# Substitutions in a minibinder against a bacterial DUF4145 domain-containing protein

The target is a bacterial DUF4145 domain-containing protein, with the sequence: MKKPKNAPKVRLSGEKSSPQNRLRSELYRFAHERLDEASEQGMHFEVIALCDMLITDRVEAYCQYLLHNEDMQFETMSANLAIEALEVALKDSATDVKESGELKAMSKRLRDFANARNTCLHSFILVKNAAKDVSLAERIAFLEETAEEGYVLVREIDAFVRARINL

The starting minibinder has the sequence: SEEEKKKKIKAIREGLRRSRLKEFFLKNNIKVYKFEIANGSPKYTKEELKELLKKAQEDLKETQKRIAELEKLLKEVEA

Co-folded model of the target and the binder:
């Protein structure tokens, strides 16, 4: 049985919650509510898009935590950029062996999800090359499989990050 | 002592992780600022972008110097 890990109280925005942090929390909660509803209704495209958004948000929050006390801008981040940042953080994983192992396993699943999401969101109706031989039923099955993996990953990355950032 | 050496190595590796992650994001910021100077920005004027670019480039050079210093220190401590 896995026990949740305590997270330090370190925040990039300082001691008191900023207006931006409060708004982000409200938007995050709304996105999770929509995700749960979309998943229940079998709206796989919406599930995948919401998972991509929530995963990116959580990875960015983790990167900001690792860069605490740094005064720098974070310009537009995609899920792919966020995953690359995690891979950079893994290179010097000297501070916590268990954290490093969890990051490595999660980074692989995140990259696999990002690749599947790209196929689902950008190539679903593509009929060129090898894609011309993929039936509608196969595309729907892959879409559903990708949505289910994304839903699991959102919960796992959220738990990982909360264990590091929040109590 | 060996315990003191291990603590020093851990601190250096933590500094390297932070600095390499900072370097990664600074390189991304520089790409964004250069693109927006050339093509326009929804958030910044051209003058603001030039100032942001100059600062990011300066910070990148400082960060890369720190990485090199930490890498050298790590080799010295591990020797």
């Amino acid at each position: 049985m896995k026990k949740p890990k305590n997270a330090p109280k370190v925040r990039l925005s300082g001691e008191k919650s900023s207006p931006q942090n409060r708004l982000r929390s409200e938007l995050y909660r709304f996105a999770h509510e929509r995700l749960d509803e979309a998943s229940e209704q079998g709206m796989h495209f919406e599930v995948i898009a919401l998972c991509d958004m929530l995963i990116t948000d959580r990875v960015e929050a983790y990167c900001q935590y690792l860069l605490h006390n740094e005064d720098m801008q974070f310009e537009t981040m995609s899920a792919n950029l966020a995953i690359e940042a995690l891979e950079v953080a893994l290179k010097d994983s000297a501070t916590d062996v268990k954290e490093s192992g969890e990051l490595k396993a999660m980074s692989k699943r995140l990259r696999d999800f990002a690749n599947a999401r790209n196929t689902c969101l950008h190539s679903f109706i593509l009929v060129k090359n090898a894609a011309k031989d993929v039936s509608l039923a196969e595309r729907i099955a892959f879409l559903e499989e990708t949505a289910e993996e994304g839903y699991v990953l959102v919960r796992e990355i959220d738990a990982f990050v909360r264990a590091r950032i929040n109590l | 002592s060996e315990e003191e050496k291990k603590k020093k190595i851990k601190a250096i590796r933590e500094g390297l992780r932070r600095s390499r992650l900072k370097e990664f994001f600074l390189k991304n910021n520089i790409k964004v600022y250069k693109f927006e100077i050339a093509n326009g920005s929804p958030k910044y004027t051209k003058e603001e972008l030039k100032e942001l670019l100059k600062k990011a480039q300066e910070d990148l050079k400082e960060t890369q110097k720190r990485i090199a210093e930490l890498e050298k220190l790590l080799k010295e401590v591990e020797a």

All structures and binding outcomes here are computed predictions, and none has been measured experimentally.

## p.Arg18Asn, p.Phe25Asp and p.Lys43Leu

In the starting binder, Arg18 on the first helix lies against target Leu67 and Glu70. Phe25, on the same helix, sits among target Cys63, Leu67, Met72, Phe74, Met77 and Ala85, while the binder's loop residue Lys43 forms a salt bridge with target Glu75.

Replacing all three is predicted to weaken binding greatly, and the variant cannot be placed reliably on the target. Putting a charged aspartate into a hydrophobic patch is a plausible cause, but the loss of the other side chains could also matter.

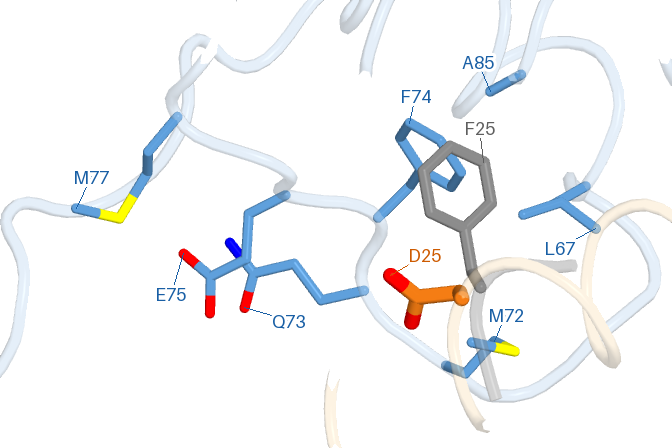
Close-up of p.Phe25Asp near target Leu67, Met72, Phe74 and Met77, with the old side chain in gray, the new one in orange and target residues in blue. Each close-up shows one of several predicted models, with close polar atoms joined by dashes; some don't hold up in repeat predictions, and the text doesn't count them.

## p.Glu62Arg

Glu62, on the binder's second helix, has no persistent contact with the target. Reversing its charge is computed to be favorable, and this variant becomes the best design so far.

Arg62 makes no steady contact either, although binder Arg18 gains a hydrogen bond to the backbone of target Leu66. A more positive binder may suit the acidic residues at this site, but direct contacts do not explain the gain.

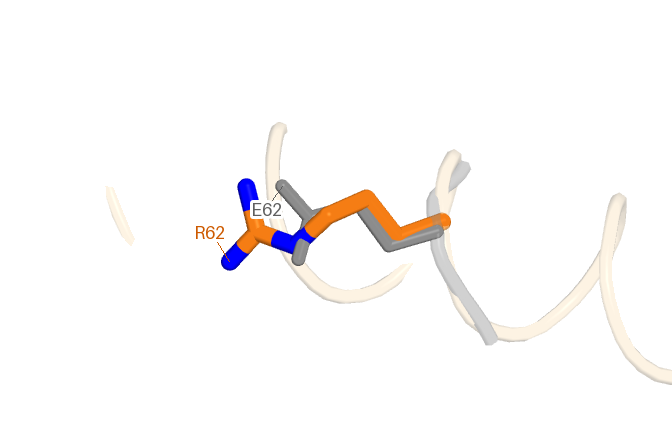
Close-up of p.Glu62Arg, with no target residue near enough to be drawn.

## p.Asn29Ala

Binder Asn29 hydrogen-bonds to the backbone of target Gln73 and Glu75, both in a loop, and rests against Glu75. With alanine here, predicted binding is reduced, so Asn29 stays.

Ala29 only grazes Glu75, and binder Tyr44 also loses its hydrogen bond to that residue. An amide can pair with exposed backbone groups and a methyl cannot, so asparagine probably helps secure this loop.

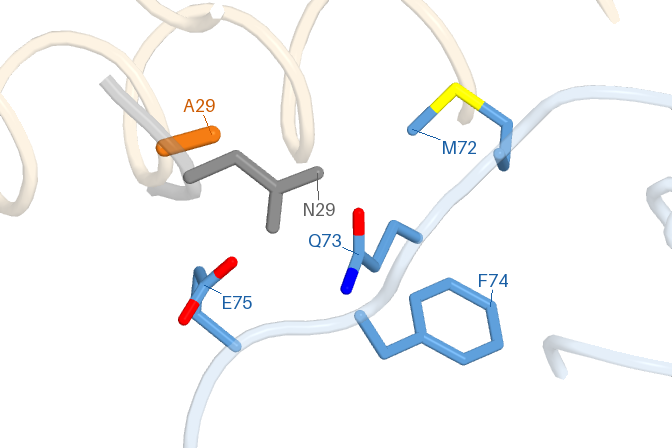
Close-up of p.Asn29Ala beside target Gln73, Phe74 and Glu75.

## p.Leu21Ile, p.Phe25Lys and p.Val32Glu

Binder Leu21 touches target Leu66, Leu67, Ala85 and Ala89. Phe25 covers the neighboring patch, including target Met72, Phe74 and Met77, and Val32 leans on target Glu75. Together, the substitutions make the modelled interaction much weaker, and none is kept.

No dependable binding arrangement emerges. Lysine may bring a charge into nonpolar surroundings, glutamate may repel Glu75, and isoleucine changes a side chain's shape. This variant cannot separate those effects.

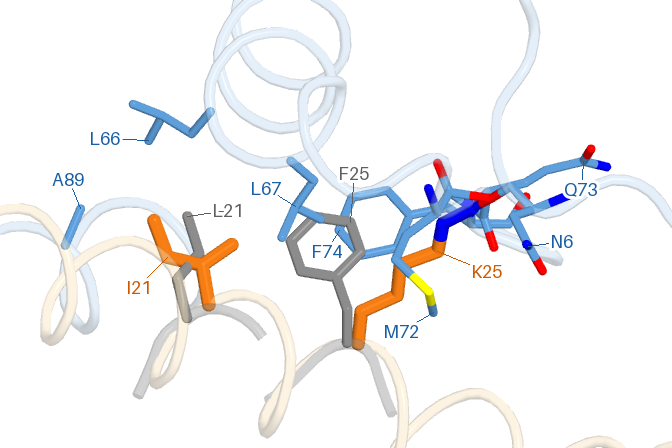
Close-up of p.Phe25Lys and p.Leu21Ile with target Leu66, Leu67, Met72, Phe74 and Ala89.

## p.Arg17Gln, p.Phe25Leu and p.Ala38Lys

Binder Arg17 touches target Ala89, Phe25 occupies the patch around target Leu67, Met72, Phe74 and Met77, and Ala38 has no lasting target contact. This combination is predicted to strengthen binding. All three substitutions join Arg62 in the best design so far.

Gln17 reaches target Leu66, Ala89 and Asp92 and hydrogen-bonds to the Ala89 backbone. Leu25 covers less of the target than phenylalanine but keeps Met72, Phe74 and Met77, while Lys38 makes no steady contact. The credit cannot be divided, but position 25 appears to tolerate a smaller hydrophobic residue.

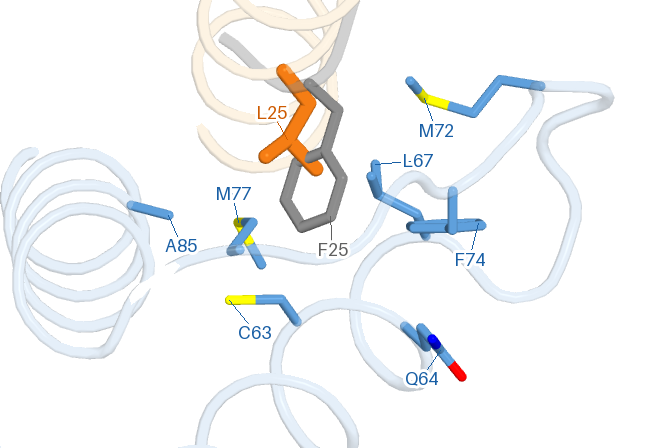
Close-up of p.Phe25Leu among target Cys63, Leu67, Met72, Phe74 and Met77.

## p.Leu21Phe

Binder Leu21 now nestles between target Cys63, Leu66, Leu67 and Ala85, all on helices. Phenylalanine is computed to be highly unfavorable, and leucine is retained.

The prediction no longer settles on a credible complex. Both residues are hydrophobic, so the likely problem is fit: the larger, rigid ring may not find room between the target's helices.

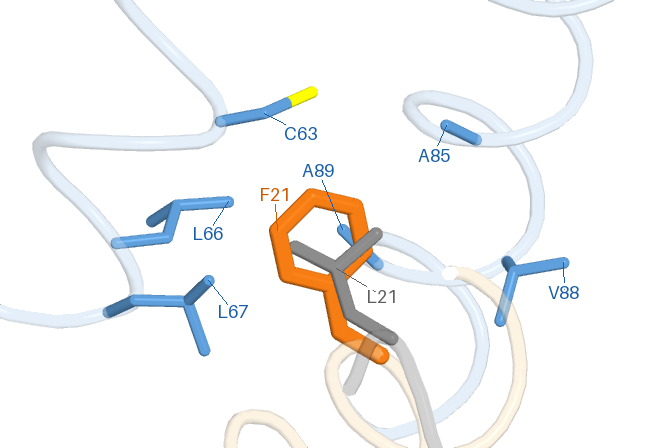
Close-up of p.Leu21Phe with target Cys63, Leu66, Leu67 and Ala85.

## p.Leu21Ile

This variant exchanges the same binder leucine, with its contacts to target Cys63, Leu66, Leu67 and Ala85, for its isomer alone. The modelled interaction gets weaker, and the best design so far is unchanged.

Ile21 keeps Leu66 and Leu67 and picks up target Ala89, but loses Cys63 and Ala85. Isoleucine branches closer to the backbone and probably fills the recess less well. Together with the phenylalanine result, this suggests that shape matters here as well as hydrophobicity.

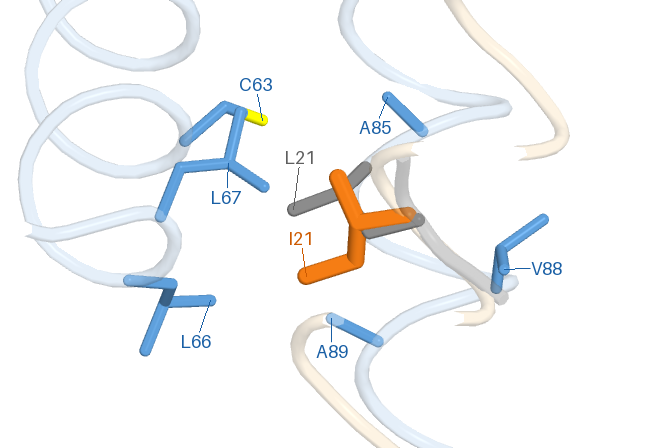
Close-up of p.Leu21Ile with target Cys63, Leu66, Leu67, Ala85 and Ala89.

## p.Arg13Gln, p.Gln17Gly and p.Phe24Asp

Binder Arg13 only brushes target Asp92 and Ala94. Gln17 touches target Leu66, Ala89 and Asp92 and bonds to the Ala89 backbone, while Phe24 lies across target Leu81, Glu84, Ala85 and Val88. With all three replaced, predicted binding is sharply reduced, and the variant is dropped.

Gln13 and Gly17 make only marginal contact, and Asp24 puts a negative charge close to Glu84. Trading a broad aromatic contact for repulsion is probably costly, though glycine also removes a hydrogen bond and may loosen the binder's helix.

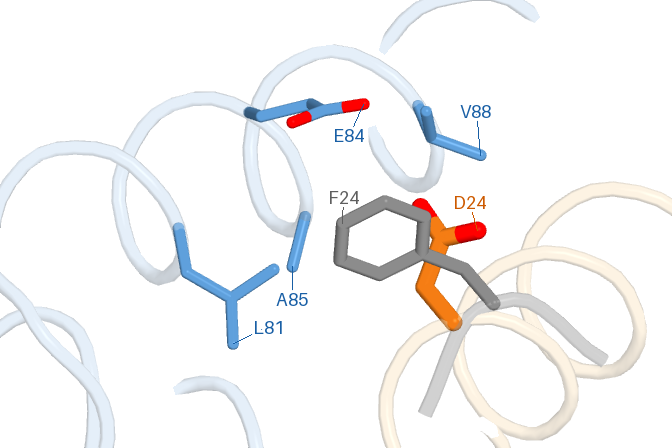
Close-up of p.Phe24Asp facing target Leu81, Glu84, Ala85 and Val88.

## p.Lys22Trp

Binder Lys22 lies along target Glu70 and Met72 and forms a salt bridge with Glu70. Tryptophan is predicted to weaken binding substantially and is not adopted.

Trp22 touches target Leu67 and Met72, but the salt bridge is gone, and binder Gln17 loses target Leu66. New bonds from binder Asn28 and Asn29 to the target Glu75 backbone apparently do not compensate. The bulky ring may shift the helix while leaving Glu70 without its partner.

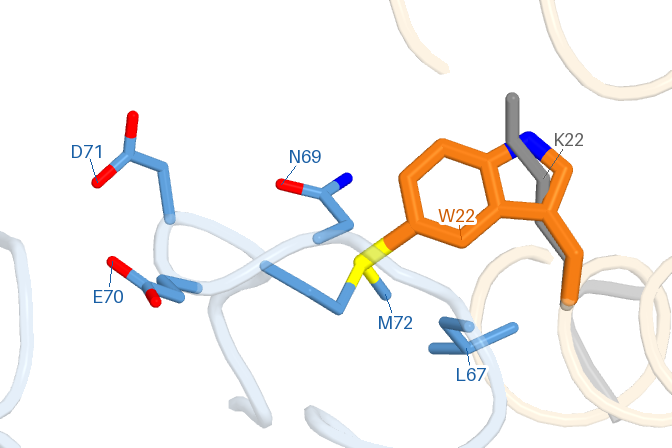
Close-up of p.Lys22Trp near target Leu67, Glu70 and Met72.

## p.Lys22Arg

Here binder Lys22, which pairs with target Glu70 and rests on Glu70 and Met72, gives way to the other strongly basic residue. The substitution is computed to be very unfavorable, so lysine remains.

Arg22 keeps the salt bridge but loses the close packing with both residues. Binder Gln17 again leaves target Leu66, and Asn28 leaves target Leu81. Charge alone therefore seems insufficient: lysine's slender chain may fit this spot in a way that neither arginine nor tryptophan can.

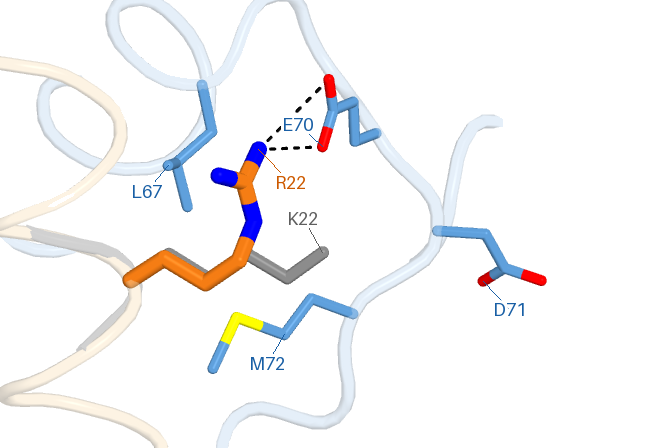
Close-up of p.Lys22Arg near target Leu67, Glu70, Asp71 and Met72.

## p.Gln17Asn

Binder Gln17 contacts target Leu66, Ala89 and Asp92, with a hydrogen bond to the Ala89 backbone. When it is shortened to asparagine, predicted binding is essentially unchanged, and the best design so far keeps glutamine.

Asn17 only skims target Ala89, Lys91, Asp92 and Ser93, while binder Leu21 gains contact with Ala89. The glutamine hydrogen bond thus appears dispensable, a reminder that a visible contact need not contribute much.

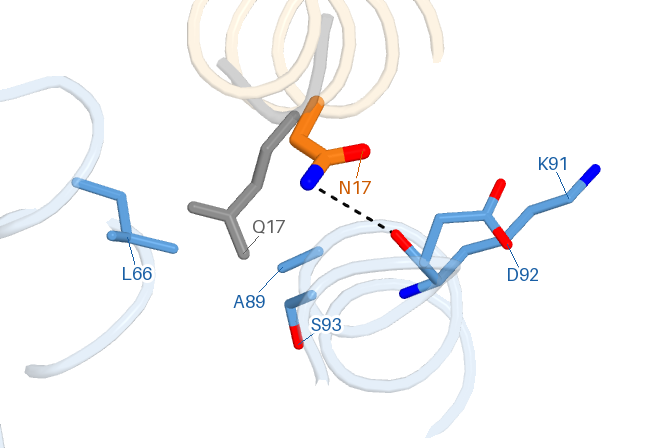
Close-up of p.Gln17Asn with target Leu66, Ala89, Lys91, Asp92 and Ser93.

## p.Lys22Ala, p.Asn28Ile and p.Asn29Ile

Binder Lys22 engages target Glu70 and Met72, and Asn28 touches target Leu81. Asn29 bonds to the backbone of target Gln73 and lies against Glu75. Making all three nonpolar leaves the modelled interaction far weaker, and the substitutions are discarded.

The variant has no reliable position on the target. Losing the salt bridge and the backbone hydrogen bond is a reasonable explanation, consistent with the single substitutions at 22 and 29. The effect of Ile28 is unknown.

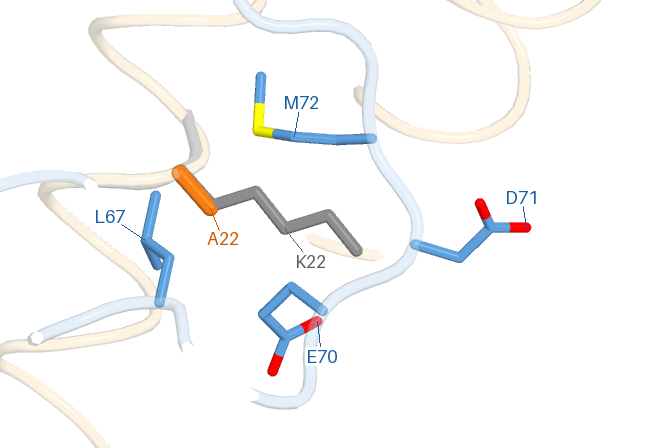
Close-up of p.Lys22Ala, with the variant laid onto the earlier design's pose, near target Leu67, Glu70 and Met72.

## p.Asp59Tyr

Asp59, on the binder's second helix, makes only glancing contact with target Asp71. With tyrosine in its place, predicted binding is greatly reduced, so aspartate stays.

Tyr59 is just as peripheral, and its own contacts do not explain the result. Elsewhere, binder Lys22 loses its packing against target Glu70 and Met72, and Gln17 loses target Leu66. The large ring may be disturbing the interface indirectly.

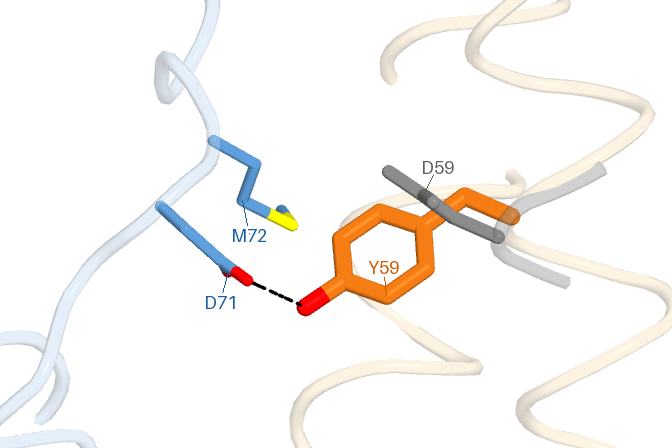
Close-up of p.Asp59Tyr near target Asp71 and Met72.

## p.Glu58Lys

Glu58, also on the binder's second helix, has no sustained contact with the target. With lysine here, the modelled interaction gets stronger, and this variant becomes the best design so far.

Lys58 makes no steady contact itself, but nearby binder Lys55 gains a hydrogen bond to the backbone of target Asp71. As at position 62, replacing an acid with a base may help this helix approach the target's acidic loop.

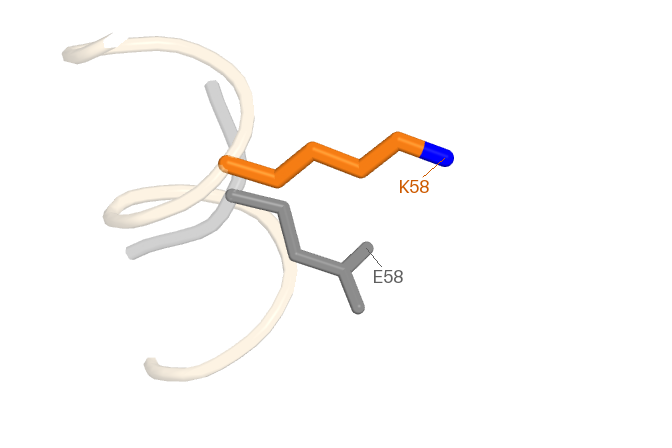
Close-up of p.Glu58Lys, with no target residue near enough to be drawn.

## p.Leu16Glu, p.Arg20Glu and p.Tyr33Phe

Binder Leu16 sits at the fringe of target Asp92, while Arg20 lies against Asp92 and forms a salt bridge with it. Tyr33 touches and hydrogen-bonds to target Glu75. Changing all three is computed to be strongly unfavorable, and none is carried forward.

No trustworthy complex is obtained. The new glutamates would probably repel Asp92, and phenylalanine lacks the hydroxyl that bonds to Glu75. Any of these changes could contribute.

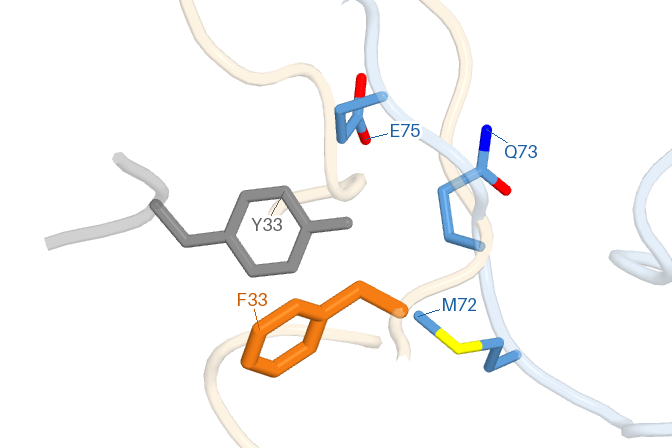
Close-up of p.Tyr33Phe, with the variant laid onto the earlier design's pose, near target Met72, Gln73 and Glu75.

## The final design

The best design overall carries p.Arg17Gln, p.Phe25Leu, p.Ala38Lys, p.Glu58Lys and p.Glu62Arg. Its predicted binding is much improved over the start, and its interface is modelled with confidence.

Its sequence is: SEEEKKKKIKAIREGLQRSRLKEFLLKNNIKVYKFEIKNGSPKYTKEELKELLKKAQKDLKRTQKRIAELEKLLKEVEA

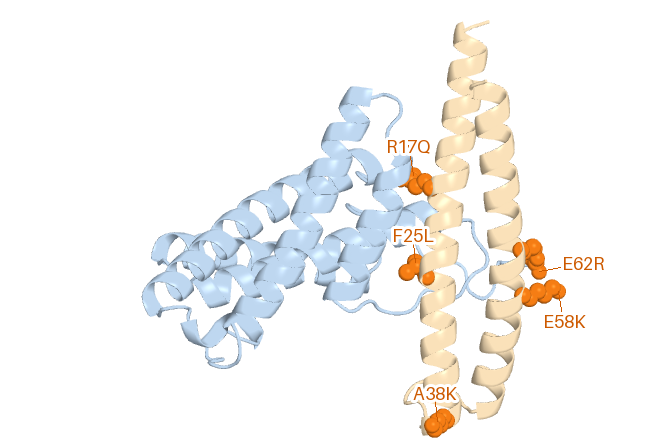
The whole final complex, with the target in pale blue, the binder in pale orange and side chains that differ from the start as orange spheres.

## What this target wants from a binder

The predictions favor a helix with a well-fitted hydrophobic center. Binder position 21 prefers leucine, against target Cys63, Leu66, Leu67 and Ala85. Phe24 covers target Leu81, Glu84, Ala85 and Val88, and position 25 accepts leucine or phenylalanine against target Met72 and Met77.

Around that center, the predictions favor specific polar partners: binder Lys22 for target Glu70, and Asn29 for the target Gln73 backbone. Binder Arg20 pairs with target Asp92, and Tyr33, Lys43 and Tyr44 engage target Glu75, although none of these is tested alone. Position 17 takes glutamine or asparagine. On the second helix, where Lys55 pairs with target Asp71, basic residues at 58 and 62 are favored over glutamate without steady contact of their own.

The predictions argue against phenylalanine or isoleucine at 21, tryptophan or arginine at 22, alanine at 29 and tyrosine at 59. On the less direct evidence of combined substitutions, they also disfavor charges at 24 and 25 and acidic side chains facing target Glu75 or Asp92.